# Mutating a minibinder against a Dyadobacter fermentans protein

The target is a putative restriction endonuclease domain-containing protein from Dyadobacter fermentans.

Target sequence: MPRTLKTVTPMSEDEFFEFCQVNDTLEFERDSHGNIIVMSPTTMSTSSLNFRIGGVMFKWFEQTGLGEFLDSSSGFTLPNGAVRSPDISWVSPERLINLDEEEREKFAHVCPDFVVEIRSKSDSKQYVLEKMTEYIQNGTRLGWMVDRFDRKVYVFREDGSVSTEDFDAVLSGENVLPGLTVDLGTLLKQPKS

Starting binder sequence: GKPKLVRIFIVFKLRGDPDIYAAILQRVVRSEEDIRQVVADFARENPEIVEISYSAYLKKVLN

Modelled complex:
């Protein structure tokens, strides 16, 4: 389990947001029980892969103009009360239209339609798999958990199914991000020089 | 300086307890020294505390 912070009384949503704002050298999430989770800094390997995947997705976004991609700096207040910051997220136009300007300036009450989590060394595989299940149960329609240590990608779907892919797979946005493909074999290889 | 309404987050550890705790206070203060005094008073009132830190969020400036 990641390091957690217990509160004498549960923080309100505003209190949690303010806490994050004044402790801005750290990254936090909040679980569905109100426990504050202190996030570990991102490693170079994780950051590089995140950037490469994001680049392919931005190319898709540039062509379609649909929805909004967000990086790990965005927090989402999920229906179960958790506040999560996935490595990459996408919010559909349908979900964006329900957010006013005030919501967009906080941890918006929206579940992303699509999430990517890249497992860090400090997180157990089970912990990250449980977060992915949480996203699906809260309204996420497609999720990828990229496990560099297992060398697998776990694909979570709206119907509750989970499938696995090897690191040479071409991942599909399916019906959630139609036409999006990500060739992991190409993205995971370091250029030789 | 002008009075300010601040929310103060006190993060602390207790003797013999592996967990980390937070308390939330709201006060009207005129300076950072007033905030430090609030935190010092909190520590004095809770002698089991062995490590303490704080941060403060400005809610509004009062007239």
């Amino acid at each position: 389990m990641p390091r957690t912070l217990k509160t004498v009384t549960p923080m309100s949503e505003d209190e949690f947001f303010e806490f994050c704002q004044v402790n801005d050298t750290l990254e936090f999430e909040r679980d569905s029980h109100g426990n504050i989770i202190v996030m570990s800094p991102t490693t170079m390997s994780t950051s590089s892969l995140n950037f490469r995947i994001g680049g392919v997705m931005f190319k898709w976004f540039e062509q379609t103009g649909l929805g909004e991609f967000l990086d790990s700096s965005s927090g989402f207040t999920l229906p179960n009360g958790a506040v999560r910051s996935p490595d990459i997220s996408w919010v559909s136009p349908e979900r964006l239209i329900n957010l006013d300007e005030e919501e967009r300036e906080k941890f918006a009450h929206v579940c992303p339609d699509f999430v990517v989590e890249i497992r860090s060394k400090s997180d157990s595989k089970q912990y990250v798999l449980e977060k992915m299940t949480e996203y699906i149960q809260n309204g996420t329609r497609l999720g990828w958990m990229v496990d560099r240590f297992d060398r697998k990608v776990y694909v979570f779907r709206e119907d509750g199914s989970v499938s696995t892919e090897d690191f040479d797979a071409v991942l599909s946005g399916e019906n959630v991000l139609p036409g999006l493909t990500v060739d992991l074999g190409t993205l995971l290889k370091q250029p030789k020089s | 300086g002008k009075p300010k309404l601040v929310r103060i987050f006190i993060v602390f550890k207790l003797r013999g307890d592996p967990d980390i705790y937070a308390a939330i206070l709201q006060r009207v203060v005129r300076s950072e020294e007033d905030i430090r005094q609030v935190v010092a008073d909190f520590a004095r009132e809770n002698p089991e505390i062995v490590e303490i830190s704080y941060s403060a969020y400005l809610k509004k400036v009062l007239n």

All structures and binding outcomes here are computed predictions, not laboratory measurements.

## The binder's sheet and the target's helix

The first step is S55A, in the binder's third strand, where the serine rests against target V22 and hydrogen bonds to target N23. Predicted binding is reduced, so the starting design remains the reference, the best design so far and the basis for the next mutation. The variant cannot be placed reliably on the target. Alanine has no hydroxyl, which makes the missing hydrogen bond a plausible cause.

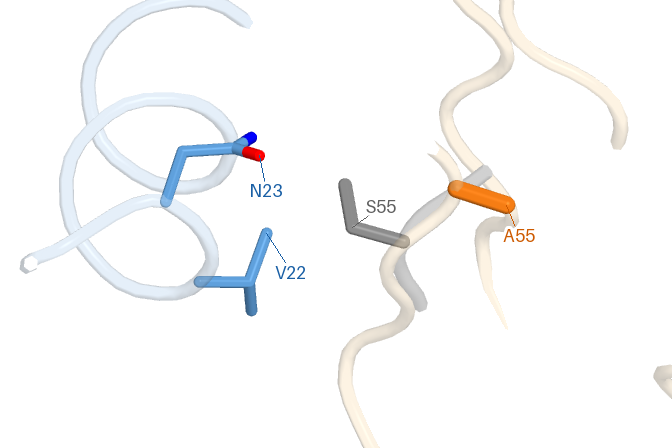
S55A overlaid on the reference pose, with the old side chain in gray, the new one in orange, and target V22 and N23 in blue. These views use one predicted model apiece and draw its polar contacts as dashes; the text goes by what most predictions agree on, which may be fewer bonds.

Next comes R7N in the first strand. The arginine lies against target E15 and E18 and forms a salt bridge with each. Computed binding goes up sharply, and this becomes the reference. N7 makes just a hydrogen bond to E18, while binder K59 now also leans against that glutamate. Binder A22 loses touch with target L5, and binder I24 with target M11. Giving up salt bridges looks costly, but exposed ones often contribute little, and the shorter side chain may let K59 settle against the helix.

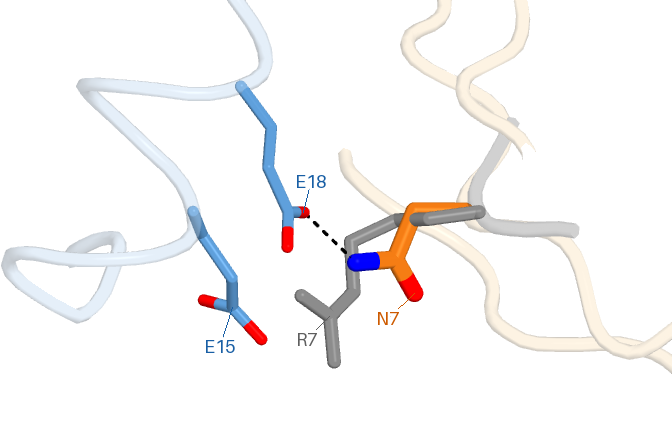
R7N beside target E15 and E18.

I24T changes a second-strand residue that touches target E15. The mutation is computed to be unfavorable and is dropped. Threonine only grazes target M11 and E15, binder N7 loses its hydrogen bond, and binder F9 loses contact with target E15 and E18. In this background, the larger isoleucine may help keep the sheet seated.

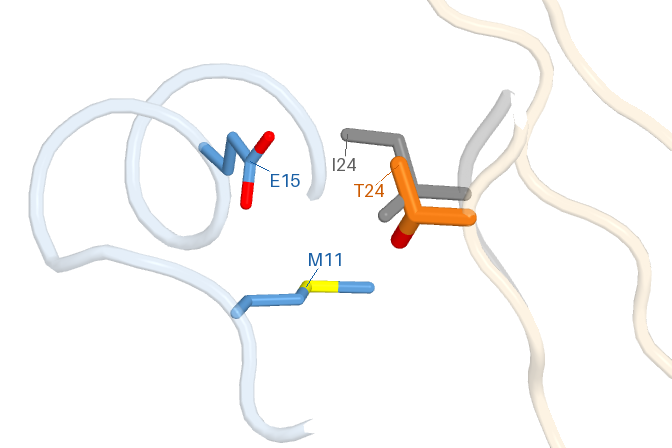
I24T with target M11 and E15.

## The binder's helix, strands and loops

D41N removes a charge from the binder's helix, at a position with no persistent target contact. Predicted binding is essentially unchanged, and the reference keeps D41. The asparagine finds no partner on the target either, which probably explains the indifference.

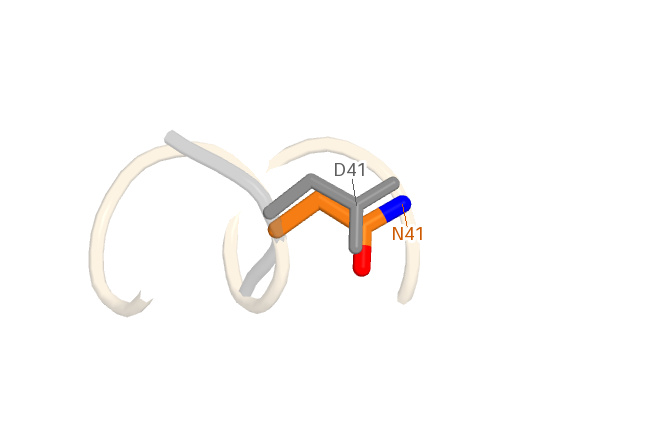
D41N, with no target residue near enough to draw.

The following step combines Y21L+A22D+Y57F. In the reference, Y21 lies against target K6, A22 makes backbone hydrogen bonds with target K6 and V8, and Y57 touches target E18 and V22. The calculation strongly disfavors the set, which is discarded. No dependable binding mode emerges, and the blame cannot be assigned to one mutation. A22D is a reasonable suspect, because it would put a charge near the target's hydrophobic L5, M11 and I36, right where the two backbones pair.

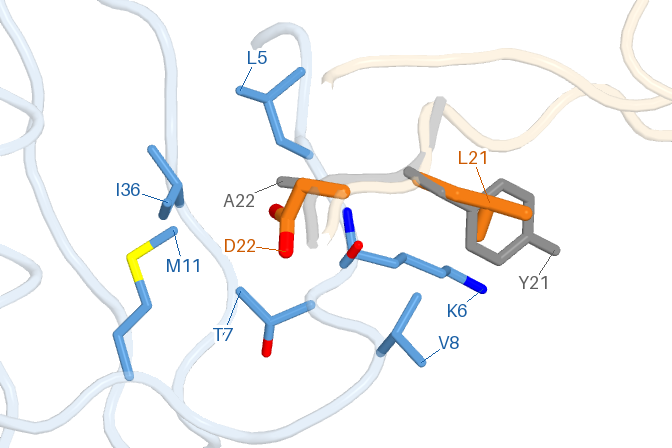
A22D and Y21L overlaid on the reference pose, with target L5, K6, T7, V8, M11 and I36.

N7R+D19E+Y57F alters the residue hydrogen bonded to target E18, a loop aspartate that touches and salt bridges target K6, and the tyrosine on target E18 and V22. Together they are predicted to destabilize the complex, and none is kept. R7 regains its salt bridges to target E15 and E18, E19 touches K6 without a salt bridge, and F57 keeps the tyrosine's contacts. Binder I24 recovers target M11, while binder F12 loses target V8. Undoing the earlier gain at position 7 could account for the decline, though this step does not isolate it.

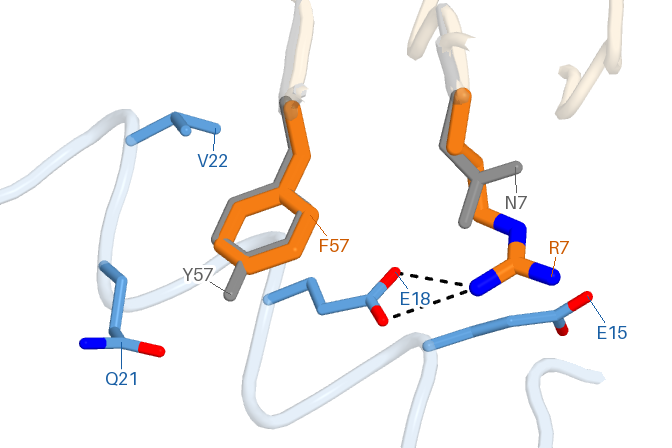
Y57F and N7R with target E15, E18, Q21 and V22.

P3K replaces a proline near the binder's N-terminus that has no lasting contact with the target. Predicted binding is improved, and K3 joins N7 in the reference. The lysine makes no steady contact either, so the interface does not explain the gain. A change in overall charge or local backbone preference is possible, but that is speculation.

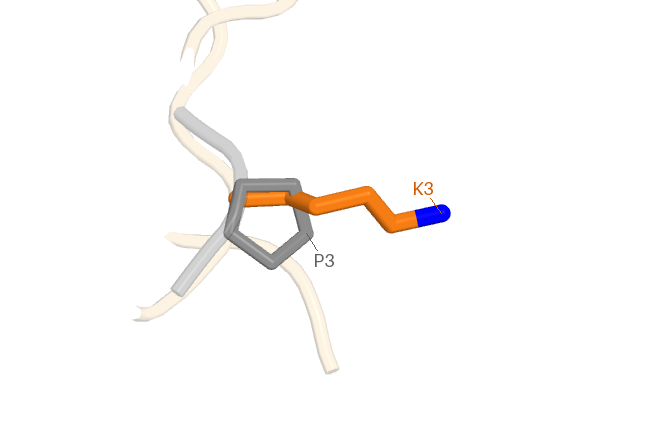
P3K, with no target residue within drawing range.

D19E is now tested alone, lengthening the loop side chain that touches target K6 and pairs with its charge. Computed binding stays about level, so D19 is retained. Glutamate still touches the lysine but no longer forms the salt bridge, which suggests that this particular ion pair is dispensable.

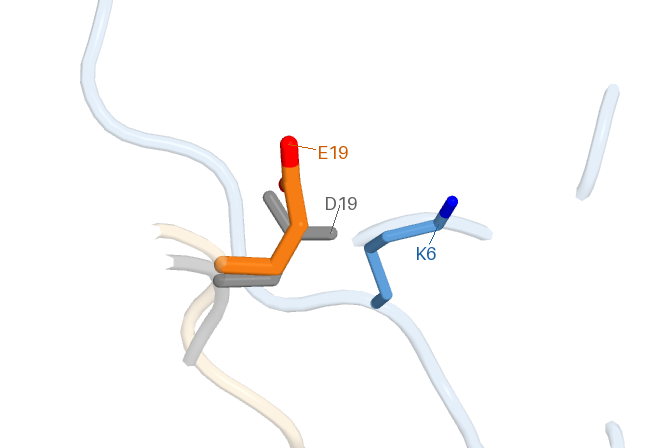
D19E next to target K6.

## Charged positions on and away from the target's helix

N7R on its own replaces the asparagine that hydrogen bonds to target E18. Computed binding goes down steeply, and N7 stays. Arginine again bridges target E15 and E18, and binder I24 again reaches target M11. The added contacts do not explain the loss, but the exchange has now favored asparagine in both directions. Perhaps fitting and immobilizing the long side chain costs more than its salt bridges return.

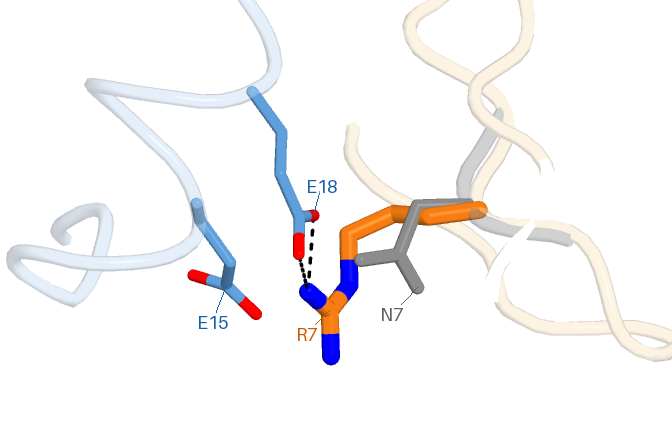
N7R with target E15 and E18.

In the third strand, K59H changes a lysine that lies along target E18 and forms a salt bridge with it. The mutation is computed to be highly unfavorable and is not carried forward. The variant's position on the target is uncertain. Histidine is shorter and mostly uncharged at neutral pH, so it probably supplies neither the reach nor the charge that suits E18 from here.

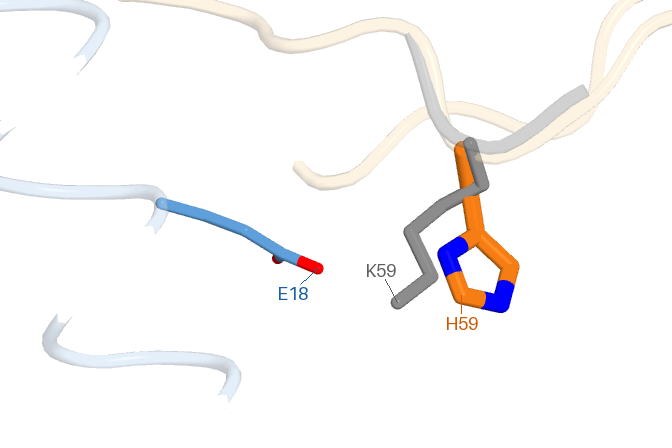
K59H overlaid on the reference pose, beside target E18.

D41N returns, this time with K3 present, and the aspartate still has no regular partner on the target. The calculation shows no real preference, leaving the reference as it is. N41 also stays out of the interface. Binder A23 loses its contact with target V8, apparently at little cost.

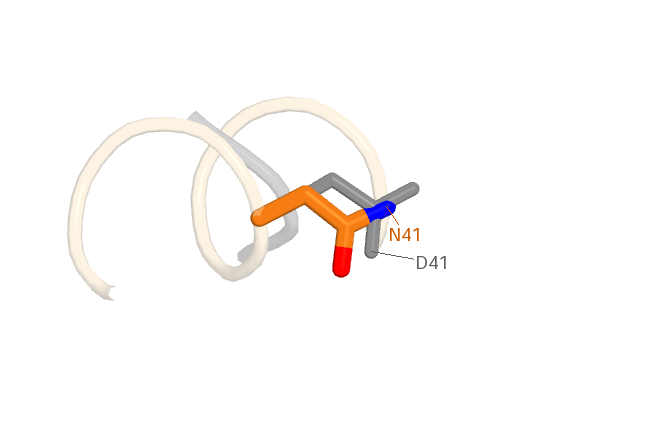
D41N on the binder, with no target residue close enough to appear.

N7E puts a carboxylate in place of the amide that hydrogen bonds to target E18. Predicted binding is greatly reduced, and the mutation is dropped. E7 sits close to target E15 and E18, so repulsion between like charges is the likely reason. Since arginine also fares poorly, the position seems to prefer a compact, neutral hydrogen bonder to a longer side chain of either charge.

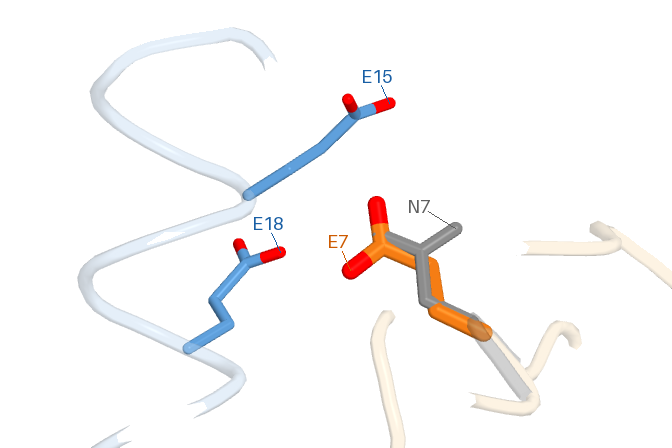
N7E near target E15 and E18.

## The target's nonpolar patch and adjoining strand

F9R changes a first-strand phenylalanine that contacts target M11, E15, E18, F19 and V22. It is predicted to destabilize the complex severely, so F9 remains. No trustworthy arrangement of the complex is found. Arginine might seem a match for the nearby glutamates, but it is probably a poor substitute for an aromatic ring against M11, F19 and V22.

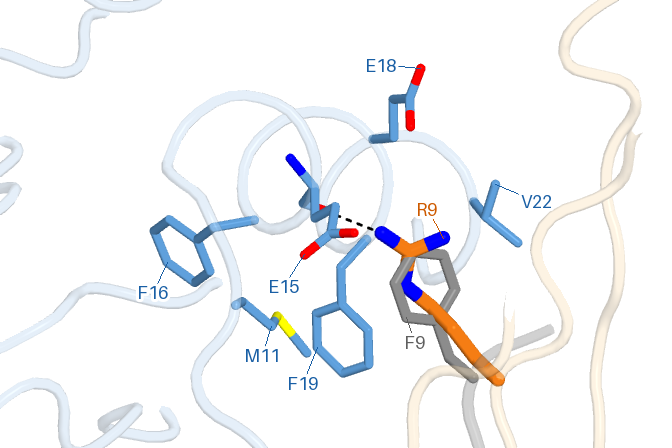
F9R overlaid on the reference pose, among target M11, E15, F16, E18, F19 and V22.

D19Y revisits the loop aspartate that touches and salt bridges target K6. This step is strongly disfavored by the calculation and is set aside. Tyrosine keeps the contact without the salt bridge. Glutamate loses that same bridge harmlessly, so the bridge alone cannot be the explanation. More likely, a negative charge near K6 helps even without close pairing, or the bulky ring suits the loop poorly.

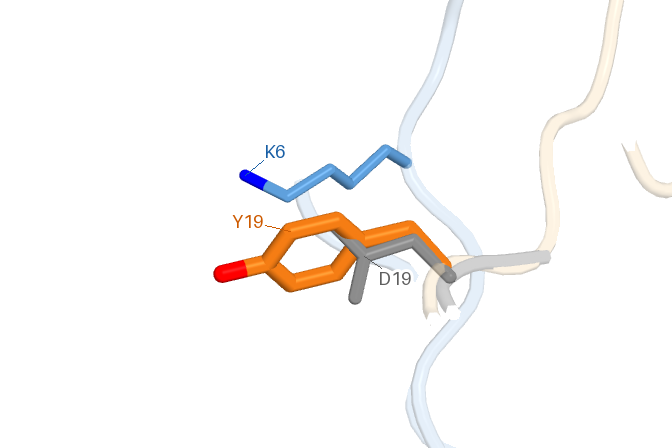
D19Y beside target K6.

D19E+A22L+I24T changes the aspartate paired with target K6, the alanine whose backbone bonds to target K6 and V8, and the isoleucine on target E15. The combination is computed to be favorable, and all three mutations enter the reference. L22 preserves the backbone hydrogen bonds and adds side-chain contacts with target L5, M11 and F19. E19 only brushes target T4 and K6, while T24 rests on E15.

Tested singly, D19E is neutral and I24T is unfavorable, the latter in an earlier reference. That points to leucine covering the nonpolar patch as the source of the gain. It remains an inference, since A22L is not tested alone and the mutations may influence one another.

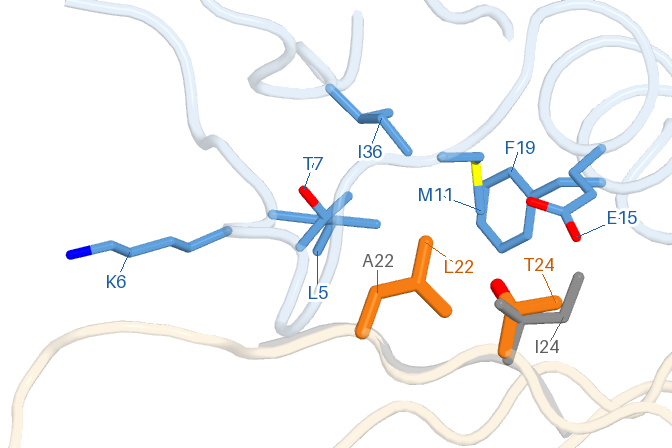
A22L and I24T with target L5, K6, T7, M11, E15, F19 and I36.

L22I moves the branch point of the side chain lying on target L5, M11 and F19. Predicted binding is about the same, and the reference keeps leucine. Isoleucine holds those contacts and the backbone bonds, and also reaches target T7 and I36. Binder V11 gains target L5, while binder S55 slips off target V22. Either branched residue appears to cover the patch adequately, and the extra contacts bring no net benefit.

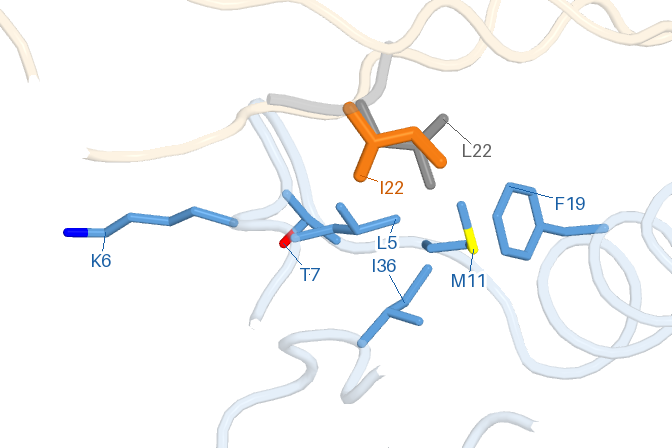
L22I with target L5, K6, T7, M11, F19 and I36.

L22M swaps the same leucine, on target L5, M11 and F19, for an unbranched side chain. Computed binding goes down, so leucine stays. Methionine keeps the backbone bonds and touches target M11, F19 and I36, but loses L5. Target V8 trades its contact with binder A23 for one with binder Y21, and binder S55 loses target V22. Isoleucine tolerates that V22 loss, so the missing L5 contact or methionine's greater flexibility is a likelier cause.

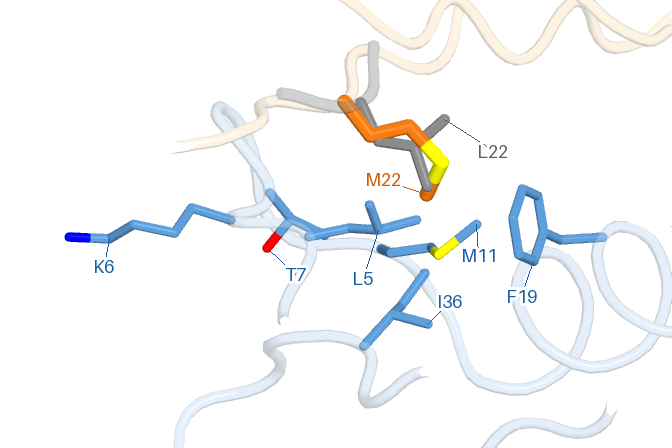
L22M with target L5, K6, T7, M11, F19 and I36.

## The interface as a whole

The best design carries P3K+R7N+D19E+A22L+I24T. Its predicted binding is much improved over the start, and its interface is modelled with confidence.

Final binder sequence: GKKKLVNIFIVFKLRGDPEIYLATLQRVVRSEEDIRQVVADFARENPEIVEISYSAYLKKVLN

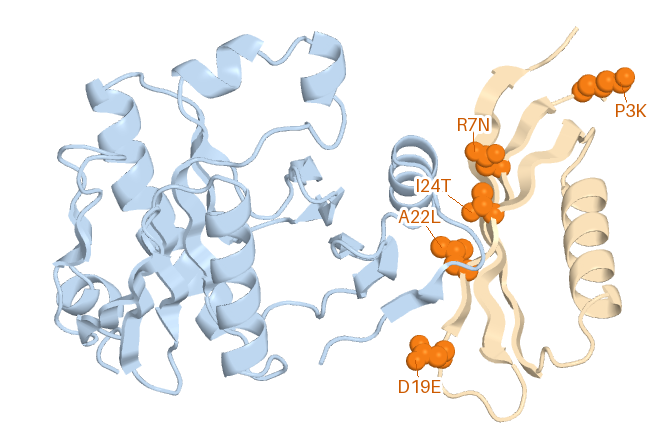
The final complex, with the target in pale blue, the binder in pale orange, and side chains that differ from the start as orange spheres.

The predictions favor a binder that pairs its second strand with the target's backbone and lays its sheet against the target's helix. Binder I20 and L22 supply the backbone hydrogen bonds, both to target K6 and the latter also to V8. Around them, binder I20 contacts target R3 and L5, binder Y21 contacts K6, and binder F12 and A23 contact V8. The target's nonpolar surface of L5, M11, F19 and V22 is best served by phenylalanine at binder position 9 and a branched hydrophobic residue, leucine or isoleucine, at 22.

Along the helix, the calculation prefers a small neutral amide at binder position 7 and lysine at 59, both engaging target E18, plus serine at 55 for target N23. Binder Y57 covers target E18 and V22, though the value of its hydroxyl is not tested separately. Either acidic residue suits position 19 near target K6. Threonine at 24 is favored only in combination with E19 and L22, and lysine at 3 helps for reasons the contacts do not reveal.

The substitutions to avoid, by these predictions, are arginine or glutamate at 7, arginine at 9, tyrosine at 19, methionine and probably aspartate at 22, alanine at 55, and histidine at 59. Although the target's helix presents acidic residues, the position of a positive charge matters: it is favored at 59 and disfavored, at least as arginine, at 7 and 9.